The target is a putative nucleotidyltransferase from Streptococcus, possibly a single domain of it. The antibody Fv sits on a mostly helical surface rich in acidic side chains.

Target sequence: MLHHYLNTARTQMNKYLSGDKVKPKKYFYALRPILACRWIEKYHSIPPILFDDLVKELLPDEMKEHVSRLLDIKINSPEGMEIEPIKPIQDYILDNIQELDAYIQNVTEEKKEWETLNQFFLEELGHD

Starting Fv: VH: QVQLQQSDAELVKPGASVKISCKASGYSFPGHYIHWVKQKPEQGLEWIGYIYSLDGGTKYNEKFKGKATLTADKSSSTAYMQLNSLTSEDSAVYFCKMTSGRYWGQGTTLTVSS VL: DIVMTQSQKFMSTSLGNRVSVTCKASQNIDDRLAWFQQKPGQSPKTLIYSAKWRASGVPDRFTGSGSGTDFTLTINNVQSEDLAEYFCQQHYSNPLTFGGGTKLEIK

The two are predicted to dock like this:
């Protein structure tokens, strides 16, 4: 669900990606839930399991080179190696967390407004 | 790199309409809220409303319903705010911004003067 | 409408000090509070969203705290570039509303 994916991304960002050094694999732990949220927003369906399918469909073109470079670093680096933060990817993650938080809030408010209106309507019918 | 570029300052007569643009560059335009904010000199900020670029859905501050109309064009990655029936009270700097906290437009100064 | 009150219109401090800007909501807004900085002649810039989360590129000497109705922006180790006006804004319910602002002066 959207709340779960967004909370996962937020947790990864706060715990592992906010410091002066970051592990490359932690970026993927934030990016995957973000793209899963974007998939649900766009298609209202279960996101694909494969990260590559999410990237192909949802990652903006201007981010693809950054993520490709990140993947090269991850593959060619010892496990546990830390790197300097990659600013374009940091920015994309933080920007999407904020936008998706607003989206989820608005969808939730619309649902509450509909439930309130529906309860009022049902009460009017119940008086007949 | 995301940037919001607003249209140039406007000088208009009372009663006219104006349409202010906000062009987004960088990320894909769909999937972002574009908010509009009014700032008068030495006064606070007022939220006008937002448009969601993915589906064109809008929300307005009740104070600005009938005054402002928000639209978006996905093909040009541009959001628009039209202000109608202008009076001197509409003279202000108008900003567009994304929900994400780094992206405010440079502002568009509107002057309504007879 | 939710009224956002910043009781201090002006604050004055010295370089290196710690300063706190306060903001009070007229009702519970959970953690749905943002902080903006506006330097003279510039567009506002978001510092904090959801009470405590720094926007990208914001120095860690800016911290946000609070929930419910009482919120604080704390600036540690104040620098000369922090000369600005600071606004809070609730994003709990429409219409989104701003505080009146607090102008920070560096003496």
């Amino acid at each position: 669900m959207l709340h779960h994916y967004l909370n996962t991304a937020r947790t990864q960002m706060n715990k592992y990606l906010s410091g002066d050094k970051v592990k490359p694999k932690k970026y993927f732990y934030a990016l995957r839930p973000i793209l899963a949220c974007r998939w649900i927003e766009k298609y209202h369906s279960i996101p694909p399991i494969l990260f590559d399918d999410l990237v192909k469909e949802l990652l903006p073109d201007e981010m693809k080179e950054h993520v490709s470079r990140l993947l090269d670093i991850k593959i060619n680096s010892p496990e546990g190696m830390e790197i300097e933060p990659i600013k374009p990817i940091q920015d994309y993650i933080l920007d999407n967390i904020q936008e998706l938080d607003a989206y989820i809030q608005n969808v939730t408010e619309e649902k509450k407004e509909w439930e309130t209106l529906n309860q009022f309507f049902l009460e009017e019918l119940g008086h007949d | 790199q995301v940037q919001l570029q607003q249209s140039d300052a406007e000088l208009v007569k009372p009663g006219a309409s104006v349409k202010i643009s906000c062009k987004a560059s960088g990320y894909s335009f769909p999937g972002h809220y574009i908010h509009w904010v009014k700032q008068k000199p030495e006064q606070g900020l007022e939220w006008i409303g937002y448009i969601y670029s993915l589906d064109g859905g809008t929300k307005y501050n009740e104070k600005f319903k009938g005054k402002a109309t928000l639209t978006a064009d996905k093909s040009s990655s541009t959001a628009y705010m039209q202000l109608n029936s202008l009076t001197s009270e509409d003279s202000a700097v108008y900003f567009c911004k994304m929900t994400s906290g780094r992206y405010w437009g440079q502002g568009t100064t509107l002057t309504v003067s007879s | 409408d939710i009224v956002m009150t910043q009781s201090q219109k002006f604050m004055s401090t010295s370089l290196g000090n710690r300063v706190s800007v306060t903001c009070k909501a007229s009702q519970n807004i959970d953690d749905r509070l943002a902080w903006f900085q506006q330097k003279p002649g510039q567009s506002p810039k978001t510092l904090i969203y959801s009470a405590k989360w720094r926007a990208s590129g914001v120095p860690d000497r800016f911290t946000g705290s609070g929930s419910g109705t009482d919120f604080t922006l704390t600036i540690n180790n104040v620098q000369s570039e922090d000369l600005a006006e600071y606004f809070c804004q609730q994003h709990y319910s429409n219409p989104l509303t701003f505080g009146g602002g607090t102008k920070l002066e560096i003496k």

Numbering is sequential along each chain, and antibody residues are marked heavy or light. The site centres on target D91 through E113, flanked by R38, E41 and K42. All structures and binding changes here are computed predictions rather than observations.

## Step 1: an aromatic trio of positions and a lysine

The replacements are heavy H32Y, light K52R and light H91Y. Heavy H32 rests against target E99, light H91 has a backbone hydrogen bond with target Q105, and light K52 has no lasting partner.

Predicted affinity is essentially unchanged, so the starting design remains the running best. Both tyrosines only graze the target and light R52 stays unengaged, suggesting that the extra bulk finds little to hold.

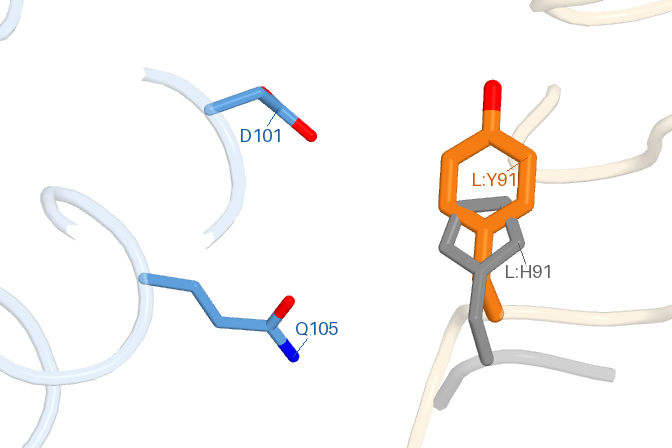
Light H91Y beside target D101 and Q105, with the old side chain gray, the new one orange and target residues blue. Each close-up shows one of several predicted models, with close polar atoms joined by dashes; a bond that most other predictions lack is treated as absent in the text.

## Step 2: heavy 59 and 100, light 32

Heavy K59T, heavy S100G and light R32I change residues that respectively form a salt bridge with target E113, contact D95 and E99, and bond to D101 and Q105.

The variant comes out far behind in the prediction and is dropped. It cannot be placed reliably on the target. Removing positive charges that face an acidic surface is a plausible cause, though no replacement is isolated.

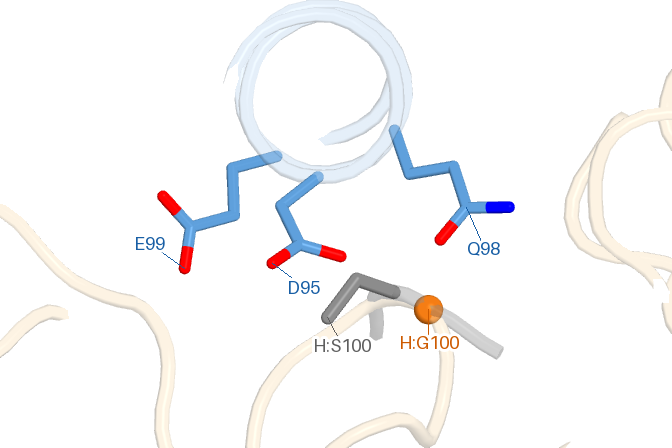
Heavy S100G with target D95, Q98 and E99.

## Step 3: light 32

Light R32H replaces the CDR-L1 arginine that pairs with target D101 and hydrogen-bonds to Q105.

The modelled interaction is about as strong as before, and the running best stands. Histidine lies against target D101 and hydrogen-bonds to it, so a polar partner may suffice here without a full charge.

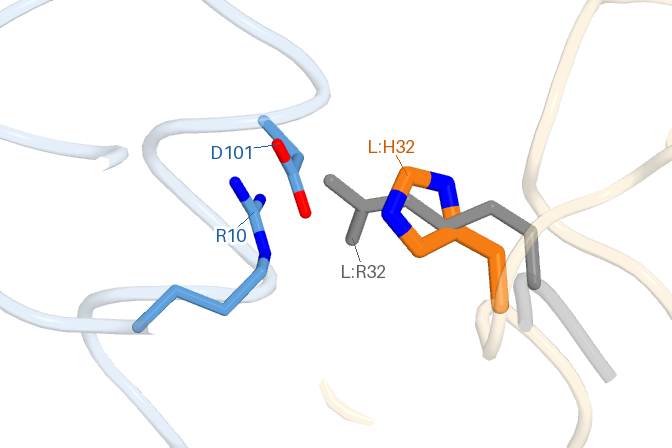
Light R32H with target R10 and D101, the old binder overlaid on the new pose.

## Step 4: heavy 54, 55 and 101

Heavy L54R, heavy D55N and heavy G101P come together. The leucine leans on target E41, the aspartate has no regular contact, and the glycine hydrogen-bonds through its backbone to target Q98.

Predicted affinity rises, and all three replacements enter the running best. Heavy R54 forms a salt bridge with target E41, despite the nearby positive R38 and K42. Heavy P101 trades the hydrogen bond for packing against target Q98, while heavy N55 remains free. The new charge pair or a stiffer CDR-H3 could contribute.

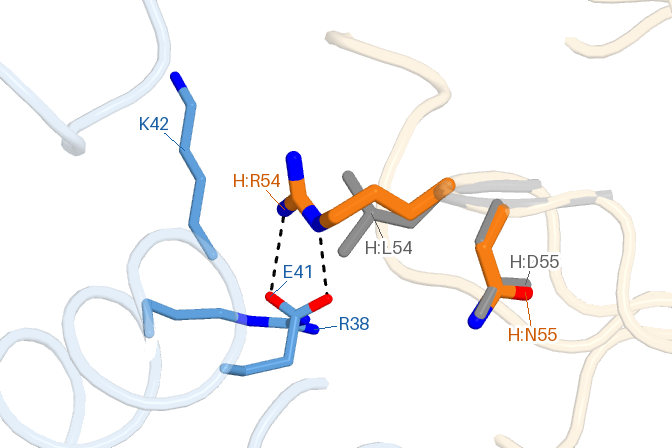
Heavy L54R and D55N with target R38, E41 and K42.

## Step 5: heavy 59 and 100, light 53

Next are heavy K59S, heavy S100N and light W53H. The lysine now bridges to target E109 and E113, the serine hydrogen-bonds to D95 and E99, and the tryptophan rests on N14.

This is expected to be a much weaker binder and is set aside. No dependable pose emerges. Lost charge pairing, crowding at heavy 100 or the smaller ring at light 53 could each be responsible.

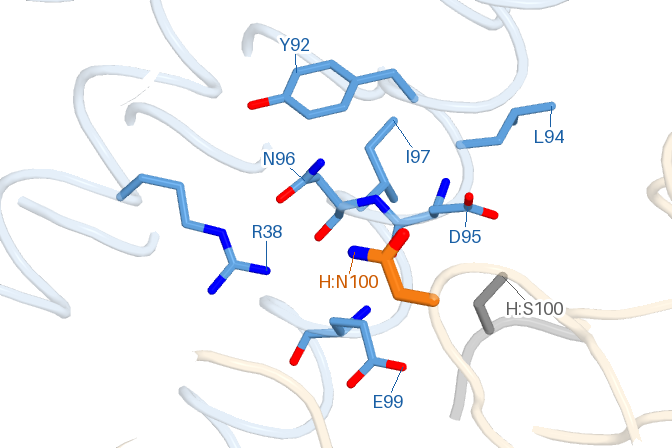
Heavy S100N overlaid on the earlier pose, near target D95, N96 and E99.

## Step 6: heavy 31 and 59, light 56

Heavy G31N changes a glycine whose backbone bonds to target R38. Heavy K59Y replaces the partner of target E109 and E113, and light S56L replaces a serine hydrogen-bonded to target K87 and D91.

The modelled interaction gets much weaker, leaving the running best in place. Heavy N31 merely brushes the surface, heavy Y59 finds no partner, and light L56 rests on target Q90. Polar bonds disappear at every changed position, which probably explains the loss.

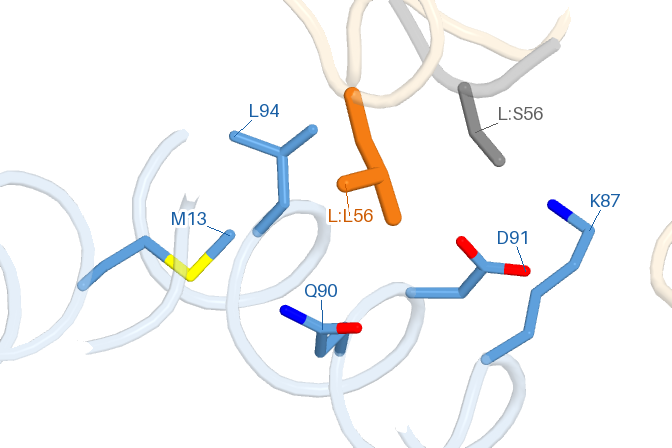
Light S56L with target K87, Q90, D91 and L94.

## Step 7: heavy 99

Heavy T99N alters a CDR-H3 residue whose backbone hydrogen-bonds to target E99.

The variant scores below the running best, so threonine stays. Asparagine touches target E99 without that bond, and heavy Y103 loses its hydrogen bond to target D95. The longer side chain may unseat the loop.

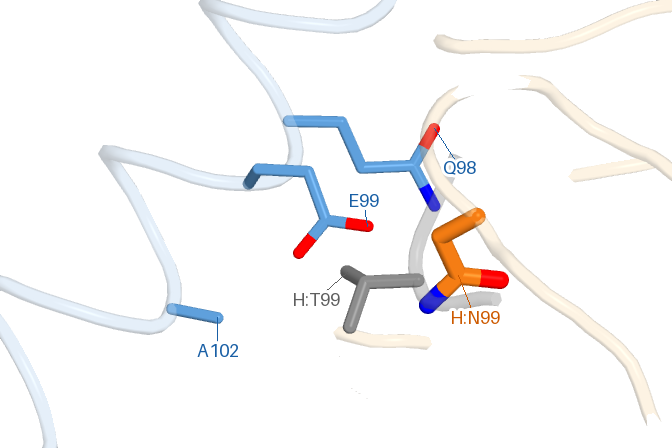
Heavy T99N with target Q98, E99 and A102.

## Step 8: heavy 54

Heavy R54T replaces the arginine that pairs with target E41 and lies along K42.

Predicted affinity falls, and arginine is retained. Threonine scarcely reaches target E41, suggesting that arginine's length and charge are worth its proximity to other positive residues.

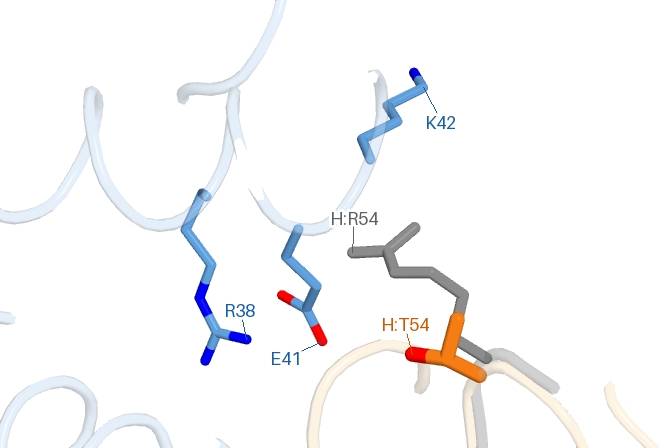
Heavy R54T with target R38, E41 and K42.

## Step 9: heavy 57

Heavy G57S adds a side chain to a CDR-H2 position with no persistent target contact.

It comes out ahead in the prediction and becomes the running best. The serine only skims target E110. A hydroxyl suits an acidic neighbour, but so faint a contact does not clearly explain the gain.

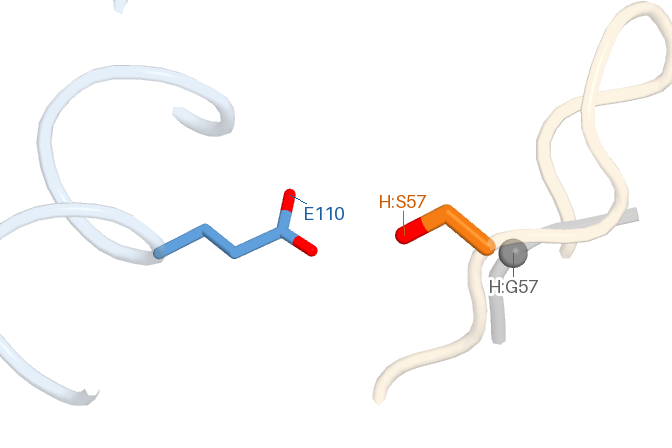
Heavy G57S beside target E110.

## Step 10: heavy 32, 33 and 98

Heavy H32F, heavy Y33F and heavy M98H are combined. The histidine rests on target E99, which the methionine grazes. The tyrosine bonds through its backbone to target E99, lies across A102, Y103 and N106, and hydrogen-bonds to N106.

The prediction is roughly level, and nothing is carried forward. Heavy F32 and H98 contact the target much as their predecessors did. Heavy F33 extends its packing to target V107 but loses the N106 hydrogen bond, so gains and losses may cancel.

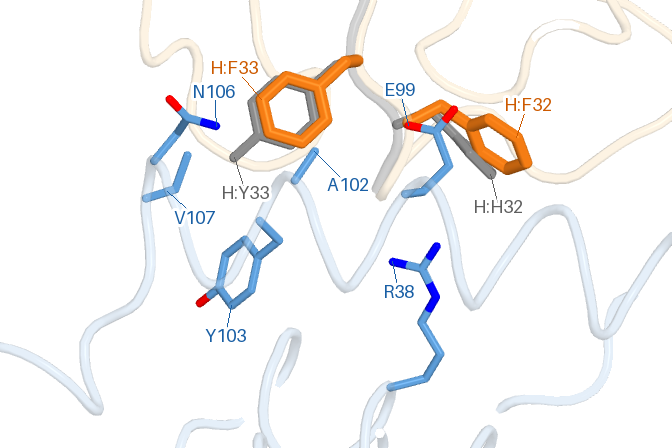
Heavy Y33F and H32F with target E99, A102, Y103, N106 and V107.

## Step 11: heavy 33

Heavy Y33F alone removes the hydroxyl from the tyrosine that hydrogen-bonds to target N106.

A weaker binder is expected, so tyrosine stays. The ring keeps its packing and the backbone still bonds to target E99, pointing to the missing hydroxyl bond as the cost. The other replacements in step 10 may have offset it.

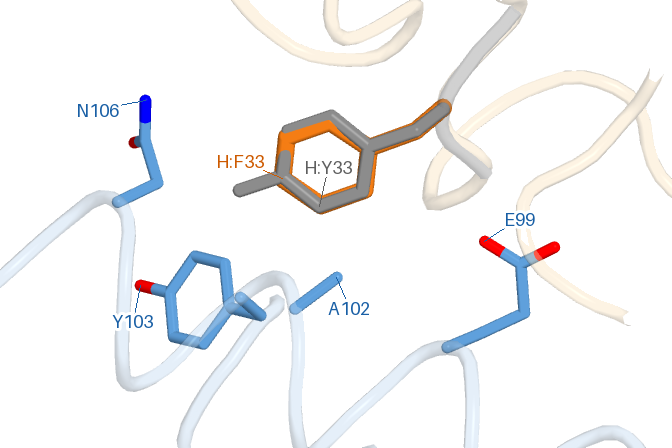
Heavy Y33F with target E99, A102, Y103 and N106.

## Step 12: heavy 28 and 102, light 94

Here the replacements are heavy S28F, heavy R102V and light N94K. The serine has a backbone bond with target E62, the arginine forms salt bridges with D91 and D95, and the asparagine hydrogen-bonds to N106 and E109.

Predicted affinity falls sharply and the variant is discarded. Its placement is too uncertain to read contacts. Valine cannot pair with the aspartates, making it a suspect, though either companion could also hurt.

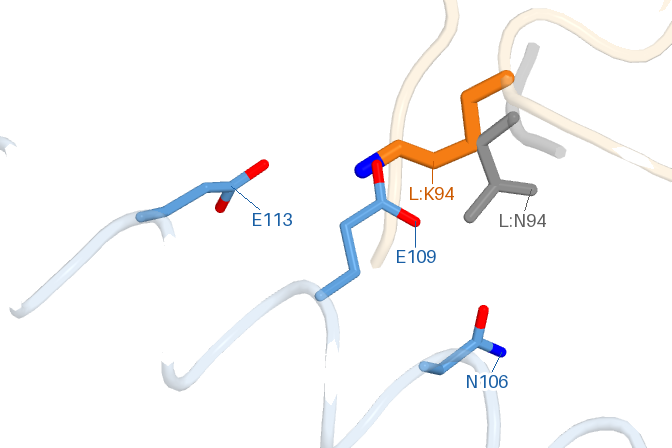
Light N94K overlaid on the earlier pose, with target N106, E109 and E113.

## Step 13: heavy 50, 57 and 99

Heavy Y50F, heavy S57N and heavy T99S change, respectively, a hydrogen-bond partner of target N106, a faint contact with E110, and a residue touching E99 and A102.

The variant scores about the same as the running best, which is kept. Heavy F50 still rests on target N106 without the hydrogen bond, and heavy N57 grazes E110. Heavy S99 preserves the backbone bond to target E99 that asparagine lost, consistent with a preference for small side chains.

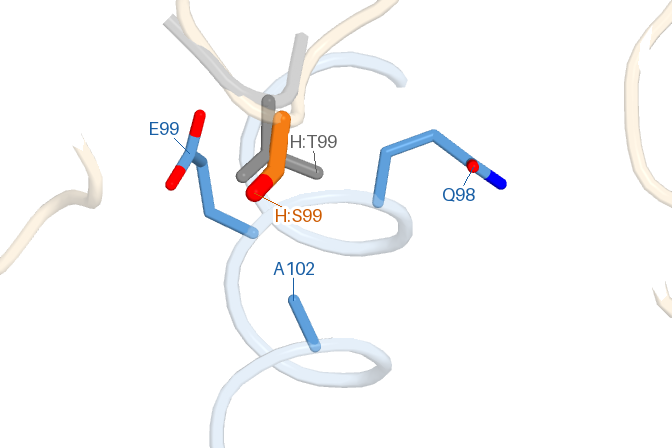
Heavy T99S with target Q98, E99 and A102.

## Step 14: heavy 32 and 98, light 33

Heavy H32F and heavy M98H are joined by light L33I. Heavy H32 lies against target E99, heavy M98 brushes it, and light L33 has no stable target contact.

The modelled interaction gets stronger, making this the running best. Heavy F32 spans target D95 and E99, and nearby heavy Y27 gains packing against target M63 and D95. Heavy H98 remains marginal and light I33 unengaged. A snugger CDR-H1 is a plausible reason, but the replacements' contributions cannot be separated.

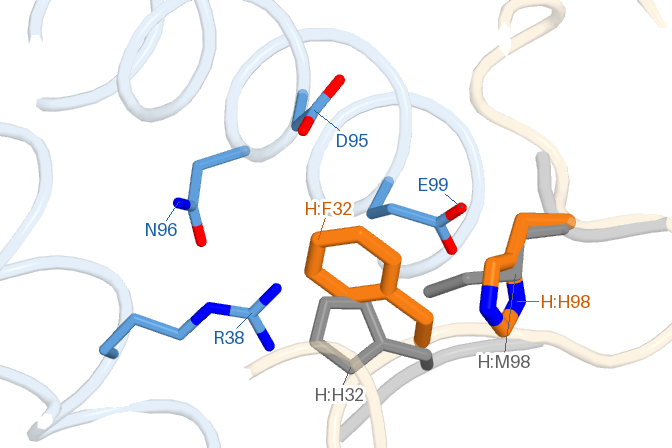
Heavy H32F and M98H with target R38, D95, N96 and E99.

## Step 15: heavy 33, 54 and 102

Heavy Y33L, heavy R54K and heavy R102H replace the ring covering target A102, Y103 and N106, the arginine paired with E41, and the arginine paired with D91 and D95.

The variant scores far below the running best and is not kept. It has no trustworthy pose. Leucine lacks the ring and hydroxyl, and histidine is shorter and mostly neutral, so several anchors may weaken together.

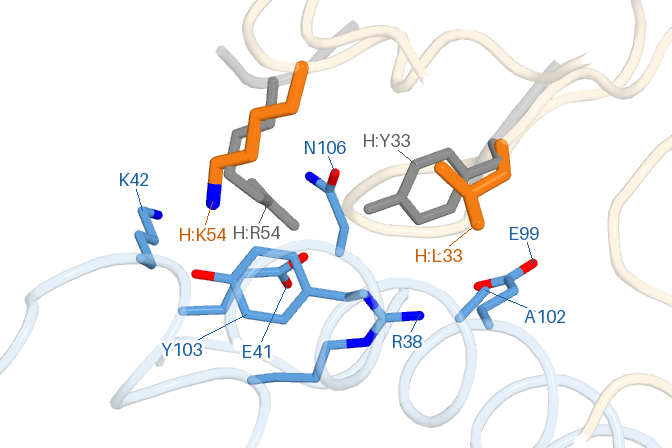
Heavy Y33L and R54K with target R38, E41, K42, E99, A102, Y103 and N106.

## What the predictions favor

The best design overall comes from step 14 and carries heavy H32F, L54R, D55N, G57S, M98H and G101P, plus light L33I. It is predicted to bind far more strongly than the start, with a confidently modelled interface.

Final Fv: VH: QVQLQQSDAELVKPGASVKISCKASGYSFPGFYIHWVKQKPEQGLEWIGYIYSRNGSTKYNEKFKGKATLTADKSSSTAYMQLNSLTSEDSAVYFCKHTSPRYWGQGTTLTVSS VL: DIVMTQSQKFMSTSLGNRVSVTCKASQNIDDRIAWFQQKPGQSPKTLIYSAKWRASGVPDRFTGSGSGTDFTLTINNVQSEDLAEYFCQQHYSNPLTFGGGTKLEIK

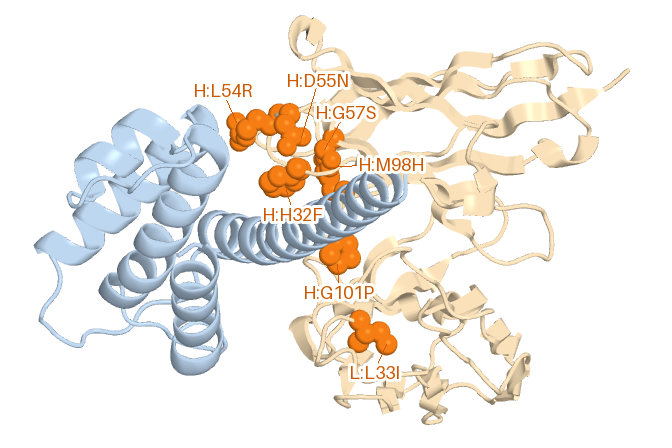
The final complex, with the target pale blue, the binder pale orange and side chains that differ from the start as orange spheres.

The predictions favor long, positive side chains facing the target's acids: heavy R54 at E41, heavy K59 at E109 and E113, and heavy R102 at D91 and D95. Every variant replacing heavy K59, S100 or R102 fares much worse in the model, although always alongside other replacements. Light 32, facing target D101, accepts arginine or histidine.

At the centre, the model prefers tyrosine at heavy 33, with its ring over target A102 and Y103 and its hydroxyl at N106. Small residues at heavy 99 and 100 keep backbone bonds to target E99, and phenylalanine at heavy 32 fits against D95 and E99. Serine is favored over glycine at heavy 57 and hydrogen-bonds to target E110 in the final model. The changes to avoid are those that strip the heavy chain's charge pairs, remove the heavy Y33 hydroxyl or lengthen heavy 99.